Target: carrier domain-containing protein from Actinomycetes: MSSSTYETLTEALVTRIGVDPGQLAPERTFAELALDSMALVELAVALDEHAEAVLPLEGLSGLTLAEAADLLSAPTAER

Starting antibody Fv, numbered sequentially along each chain: VH: EVQLVESGGGLVQPGGSLRLSCAASGFTFSSYLMSWVRQAPGKGLEWVSLIADSGVTNYADSVKGRFIISRDNSKNTLYLQMNSLRAEDTAVYYCARRIRGKGIIVWGQGTTVTVSS VL: DIQLTQSPSFLSASVGDRVTITCRASQGIGNELAWYQQKPGKAPKLLIYGASKLQSGVPSRFSGSGSGTEFKLTISSLQPEDFATYYCQQTFRATGWTFGQGTRLEIK

The predicted pose of the binder on its target:
């Protein structure tokens, strides 16, 4: 699948976390999505395991979805 | 290869305390969510607690307020502090990690906790 | 939370039999289900992941099928070493790991 980092992030939010797609916009913050700390943990693990993308959790709730997409990186080859 | 080795189990009286340890090797411990899973004699597997790489923790209702999960990334060690122990906490306790890309669990050998008068 | 229910809870069978164990999830989990074998005094051993993928070193008489909410583990011809307890485990949620209650398979 060819995708931007934004598409990767928002797909995980919808399919793994269950965020309403209508709530998603690049300027929307994680706080505005009302995701608690466990939902953010679930998101980070889902990205790592299913999209091969690493999302740092520190300070994440105050970031916009666009800013978080810019933080995505490739995981190590370690399993 | 990934290895998880639990220790610290033993016999303890109701109301007592015990601290379990899990020595991890073969992977970058600090990067993984870790869990404790237990199995009472003759019973199925029960999730107990998790701790994310971020430090966020979560507990099963049956242990909330009594058990404390923690980790020391400099020692590659996961801990479970068990307080106010009850007979129903008697179980083999397993340290567990997910395998990236498979979503499945790597297990230790387990350590046995027996809570009895 | 995702609840997993196995059936049957207990199964008696003979060497050479074909057996099937079913796991039902309370909500759709795609193909994100694993099967484990456990013998007394031992940690669970992975057999199947991704509903149908055979773990390395597991005999080909074991197979898995299903998606969504219903999954099956099949042993095509039971061997003496297959008498054990079998658990399904959902892998859809990255946290809050849940397991079926187990199916004990015993010799008839």

All structures and binding outcomes here are predictions, and none was measured in an assay.

## Variant 1

Light T95Y was called much worse for predicted binding. In CDR-L3, light T95 had rested against target M38 and hydrogen-bonded to target E42 through both backbone and side chain. The tyrosine variant could not be placed reliably, perhaps because the ring was too large for the site.

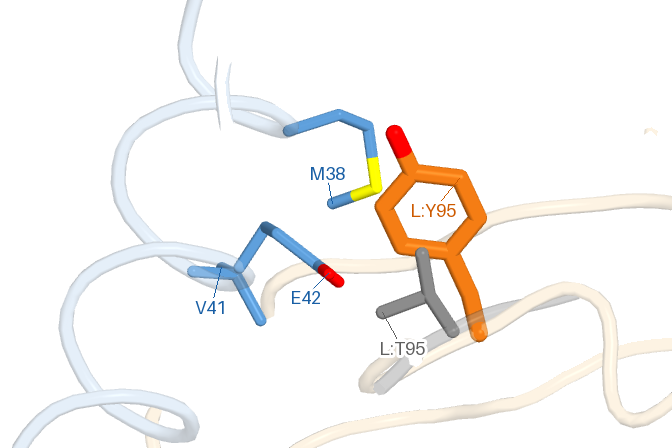
Light T95Y, with the old side chain gray, the new one orange, and target M38, V41 and E42 blue. Dashes in these pictures mark polar contacts in a single prediction; the discussion ignores those that don't recur across predictions.

## Variant 2

For heavy F27T, L33E and L50G, the model expected binding to fall sharply. Heavy F27 had grazed target E78, heavy L33 had grazed target V41 and V45, and heavy L50 had leaned on target M38. No dependable pose emerged. Adding charge and removing a leucine beside this nonpolar patch were plausible costs, though neither was isolated.

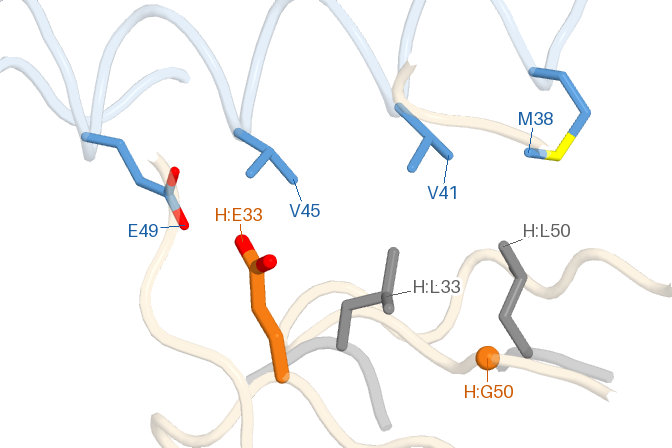
Heavy L33E and L50G, overlaid on the earlier pose, with target M38, V41, V45 and E49.

## Variant 3

Carrying light T95V, the binder was predicted to attach much less firmly. Valine is nearly threonine's shape but lacks the hydroxyl that bonded to target E42. The pose became uncertain even without added bulk, suggesting that the hydrogen bond itself mattered.

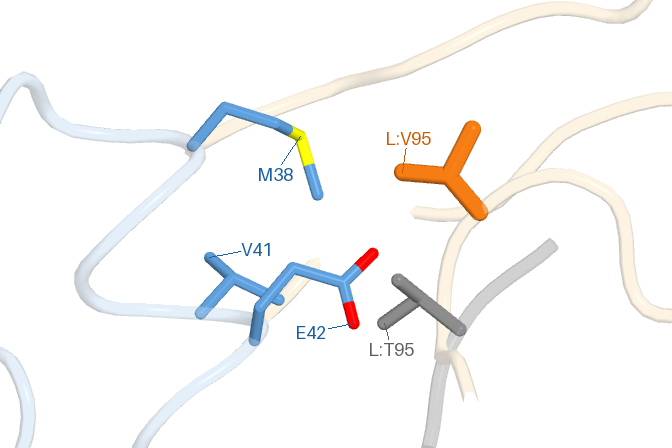
Light T95V with target M38, V41 and E42.

## Variant 4

Heavy F27L, heavy A52P and light E32Q together weakened predicted affinity. The two heavy residues had only brushed target E78 and V41, respectively, while light E32 had formed a salt bridge with target R16. Neutral glutamine cannot keep that charge pairing, and proline could have strained CDR-H2. With the pose unresolved, the cause stayed open.

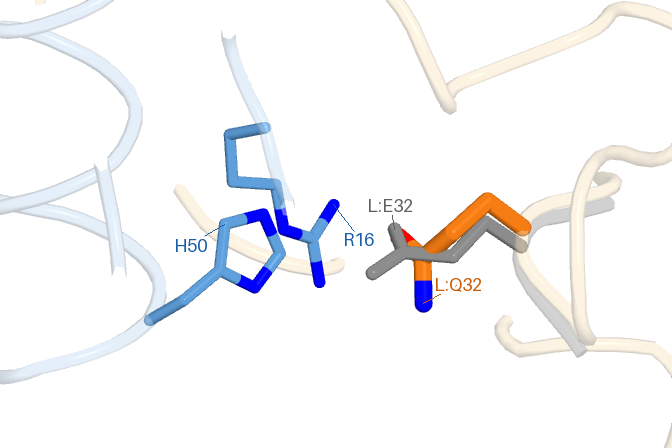
Light E32Q, overlaid on the earlier pose, with target R16 and H50.

## Variant 5

With light F92M, modelled affinity fell steeply. Light F92 had lain against target R16 and hydrogen-bonded to it through the backbone. The methionine variant found no clear placement. A flat aromatic ring probably suited the arginine better than a flexible chain did.

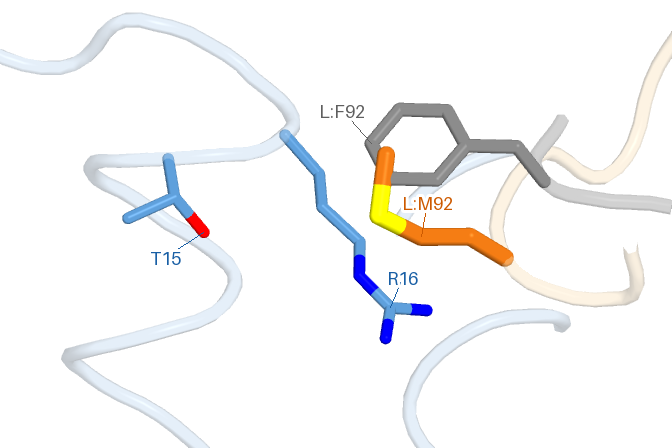
Light F92M with target T15 and R16.

## Variant 6

The prediction for heavy L50Y, heavy I99L and light F92Y was much worse binding. Heavy L50 had met target M38, heavy I99 had skimmed target E49, and light F92 had engaged target R16. The model could not settle on a pose. Either tyrosine might have crowded its site, so keeping a ring at light 92 was not tested cleanly.

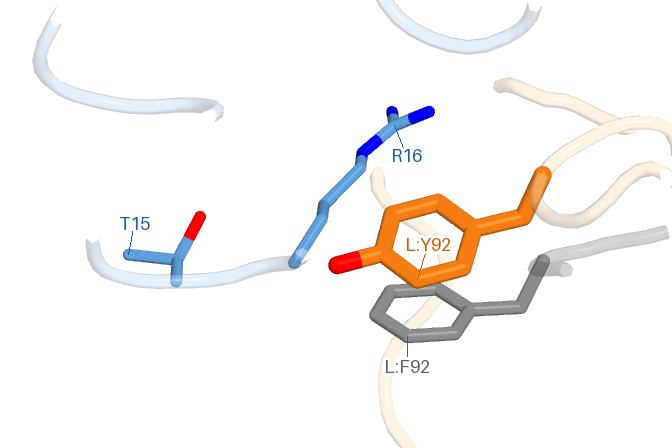
Light F92Y with target T15 and R16.

## Variant 7

For heavy T28N, light R93N and light T95N, the model expected a large drop in binding. Heavy T28 had hydrogen-bonded to target E78, while light R93 and T95 had held target E42 by a salt bridge and hydrogen bonds. Asparagine can donate hydrogen bonds, but with different geometry. No trustworthy pose remained, and the changes could not be separated.

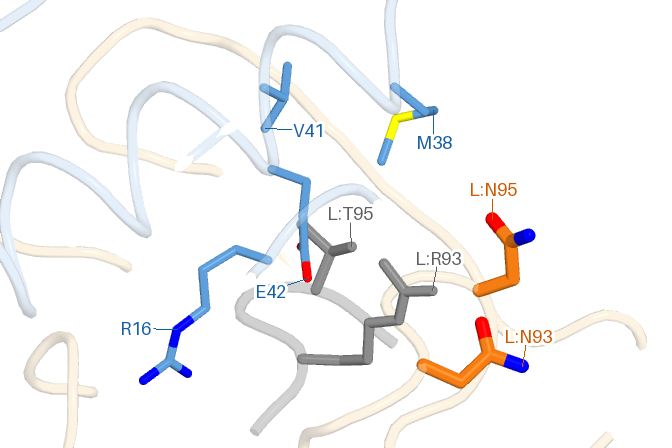
Light T95N and R93N, overlaid on the earlier pose, with target R16, M38, V41 and E42.

## Variant 8

Carrying heavy A52Y, the binder was expected to attach far less firmly. The small CDR-H2 alanine had made only slight contact with target V41. Tyrosine left the pose in doubt, suggesting that there was little spare room here.

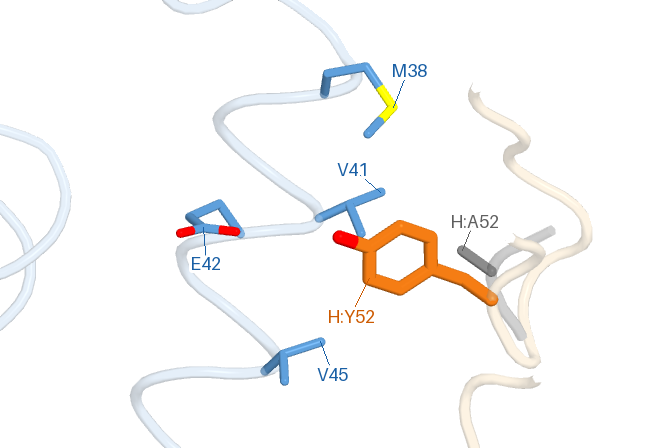
Heavy A52Y, overlaid on the earlier pose, with target M38, V41, E42 and V45.

## Variant 9

Heavy F29S, light R93E and light G96M together improved predicted affinity, and this variant became the running best. Heavy 29 and light 96 had no lasting target contact before or after. Light 93 gave up its salt bridge and now only brushed target E42, while light T95 gained contact with target V41. The bridge was apparently dispensable in this combination, but the contacts did not explain the gain well or single out a change.

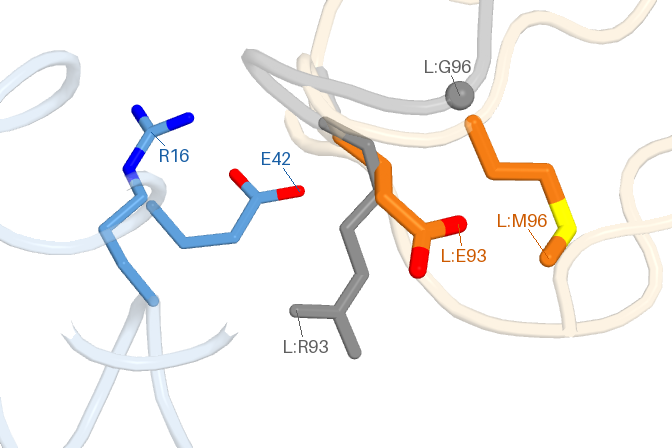
Light R93E and G96M with target R16 and E42.

## Variant 10

With heavy N58T, R100N and G101S, predicted affinity fell far below the running best. Heavy N58 had rested on target M38. In CDR-H3, heavy R100 had paired with target D48 and shared a backbone hydrogen bond with target R79, while heavy G101 had grazed target E49 and R79. Placement became unreliable, possibly through losing the positive charge or the glycine's flexibility.

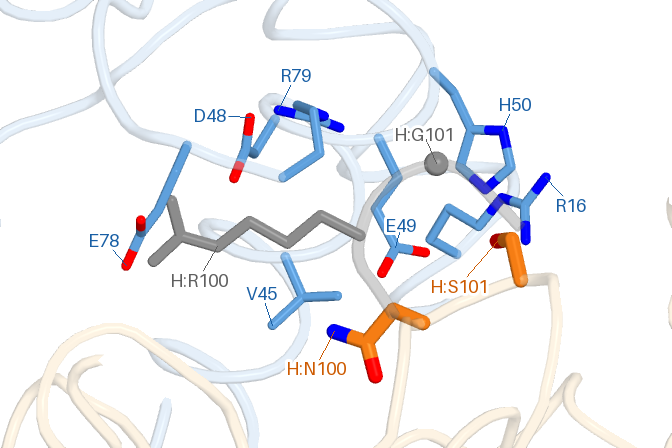
Heavy R100N and G101S, overlaid on the earlier pose, with target residues including D48, E49 and R79.

## Variant 11

Heavy G103T, light A94Q and light T95S were called much worse for predicted binding. Heavy G103 had skimmed target E49. Light A94 had fitted against target V45 and, like light T95, hydrogen-bonded to target E42. No firm pose was found. Glutamine may have been too large, and serine kept the hydroxyl but lacked threonine's methyl for contact with target M38 and V41.

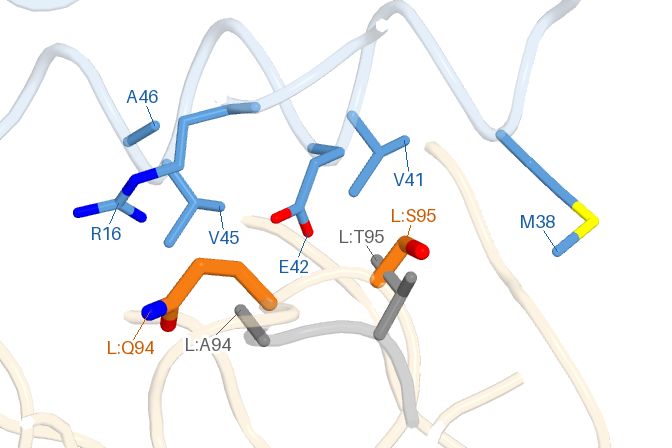
Light T95S and A94Q with target residues including M38, V41, E42 and V45.

## Variant 12

For heavy V56Y, the model expected binding to fall heavily. This CDR-H2 valine had nestled against target S37, M38 and V41. With tyrosine the pose was uncertain, suggesting that this helical surface preferred a compact nonpolar side chain.

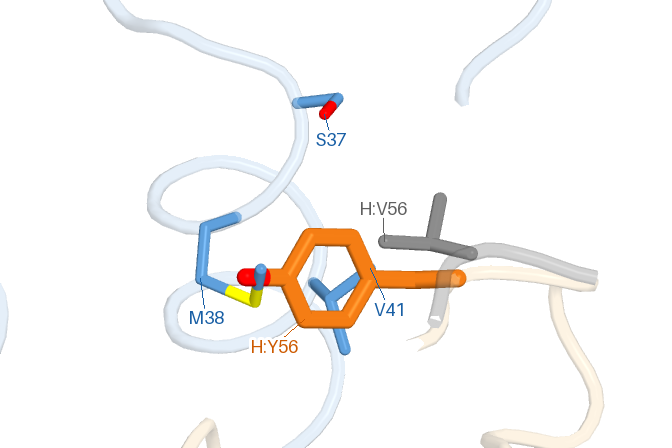
Heavy V56Y, overlaid on the earlier pose, with target S37, M38 and V41.

## Variant 13

Carrying heavy R97L, the binder was predicted to attach much less firmly. The arginine had hydrogen-bonded to the backbone of target R79, which a leucine side chain cannot do. The complex was no longer well defined. Sitting at the base of CDR-H3, heavy R97 may also have supported the loop's shape.

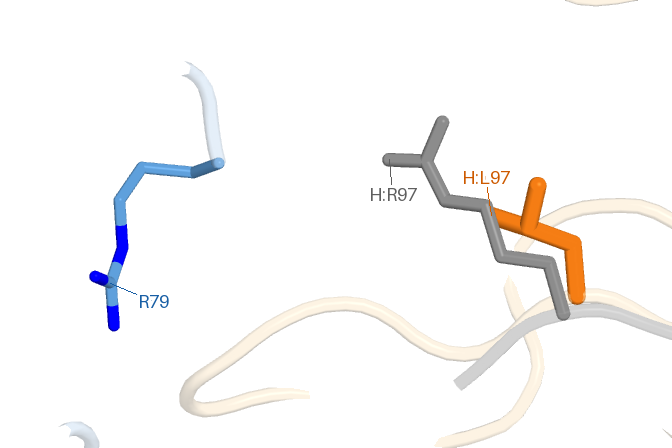
Heavy R97L, overlaid on the earlier pose, with target R79.

## Variant 14

Heavy Y32F, heavy T57L and light T95N greatly weakened predicted affinity. Heavy Y32 had lain against target E78 and R79 and hydrogen-bonded to the former's backbone, while heavy T57 had only grazed target M38. No convincing pose resulted. Removing the tyrosine hydroxyl and disturbing light T95's hold on target E42 could both have contributed.

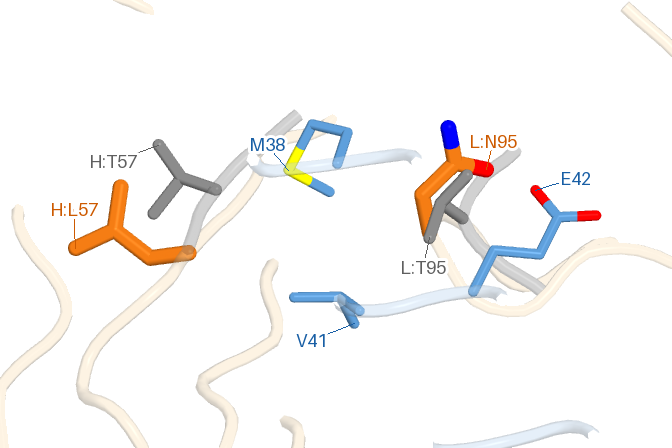
Light T95N and heavy T57L with target M38, V41 and E42.

## Variant 15

With heavy I99H, R100Y and G103K, computed affinity fell sharply. The pose shifted. Heavy Y100 lay against target V45, D48 and R79 without the former salt bridge, heavy H99 brushed target D48, and heavy K103 came near the like charge of target R16. Heavy S31 gained a backbone hydrogen bond to target R79. However, heavy R98 lost its salt bridge with target E49, heavy V56 lost target M38, and light E32 lost a hydrogen bond to target H50. The new contacts seemingly could not offset the poorer charge matching.

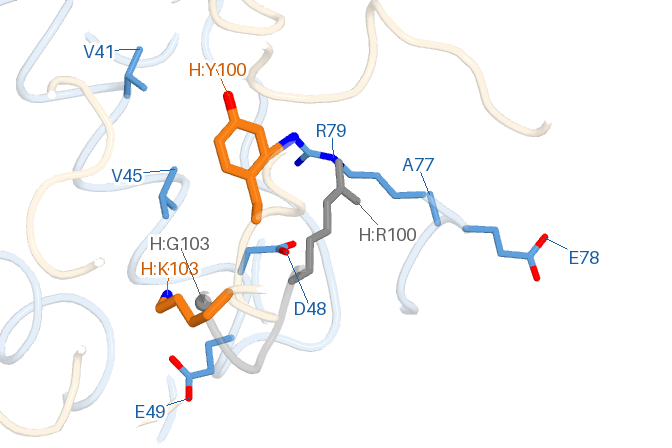
Heavy R100Y and G103K with target residues including V45, D48, E49 and R79.

## Variant 16

The call on light F92L was much worse predicted binding. Leucine kept the position nonpolar but removed the ring lying against target R16, and the pose became doubtful. As with methionine, this suggested that hydrophobicity alone was not enough.

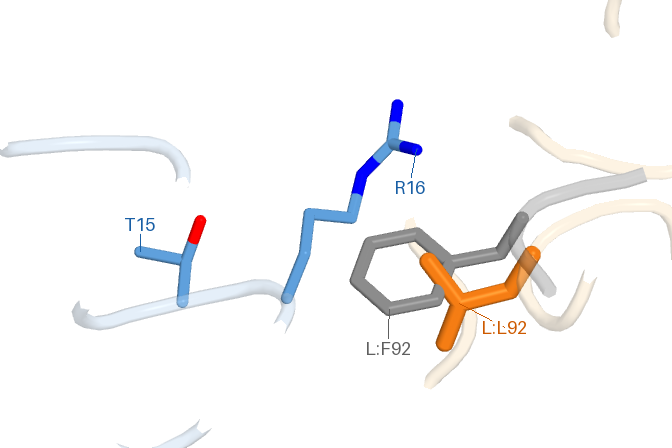
Light F92L with target T15 and R16.

## Variant 17

For heavy F27L, the model expected binding to rise, and the change was kept. This CDR-H1 position lost its faint contact with target E78. Elsewhere, heavy G101 gained a backbone hydrogen bond to target D48, and heavy R100 stopped resting against target R79. The benefit was probably indirect, through resettling of the loops. The same change had appeared in variant 4, where its companions or the earlier background may have masked it.

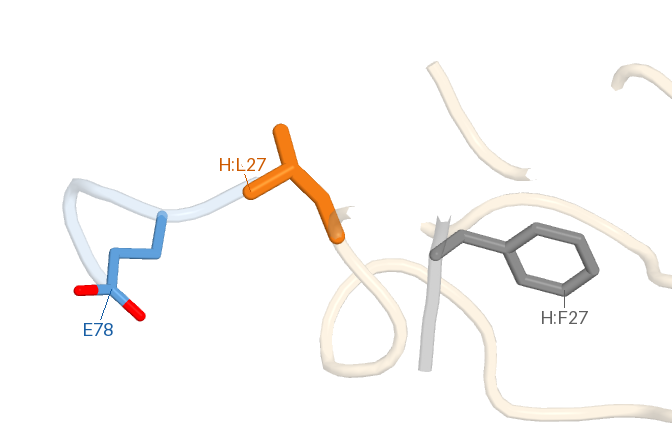
Heavy F27L with target E78.

## What the target wants

The best design overall carried heavy F27L, heavy F29S, light R93E and light G96M. Its predicted binding was far better than the start's, with moderate confidence in the interface.

Final sequence: VH: EVQLVESGGGLVQPGGSLRLSCAASGLTSSSYLMSWVRQAPGKGLEWVSLIADSGVTNYADSVKGRFIISRDNSKNTLYLQMNSLRAEDTAVYYCARRIRGKGIIVWGQGTTVTVSS VL: DIQLTQSPSFLSASVGDRVTITCRASQGIGNELAWYQQKPGKAPKLLIYGASKLQSGVPSRFSGSGSGTEFKLTISSLQPEDFATYYCQQTFEATMWTFGQGTRLEIK

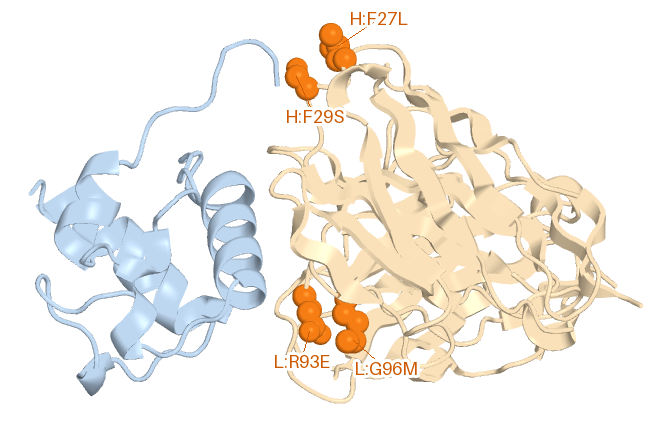
The final complex, with the target pale blue, the binder pale orange, and side chains that differ from the start as orange spheres.

The predictions favored compact side chains against the target's nonpolar M38, V41 and V45: heavy A52, heavy V56 and light A94, flanked by heavy N58 and Y32. Target E42 was best served by the hydroxyl of light T95 and backbone hydrogen bonds from light A94 and T95. A positive partner at light 93 was not required, and the final glutamate there sat near target E42 despite the like charge.

Target R16 favored an aromatic ring at light 92 and paired with acidic light E32, which also hydrogen-bonded to target H50. Target E49 paired with basic heavy R98, and target D48 bonded to the backbone of heavy G101.

The predictions argued against tyrosine at heavy 52, heavy 56 or light 95, against removing the light 95 hydroxyl or the light 92 ring, and against leucine at heavy 97. They favored keeping the central contacts intact and varying positions at the edge of the interface or behind it.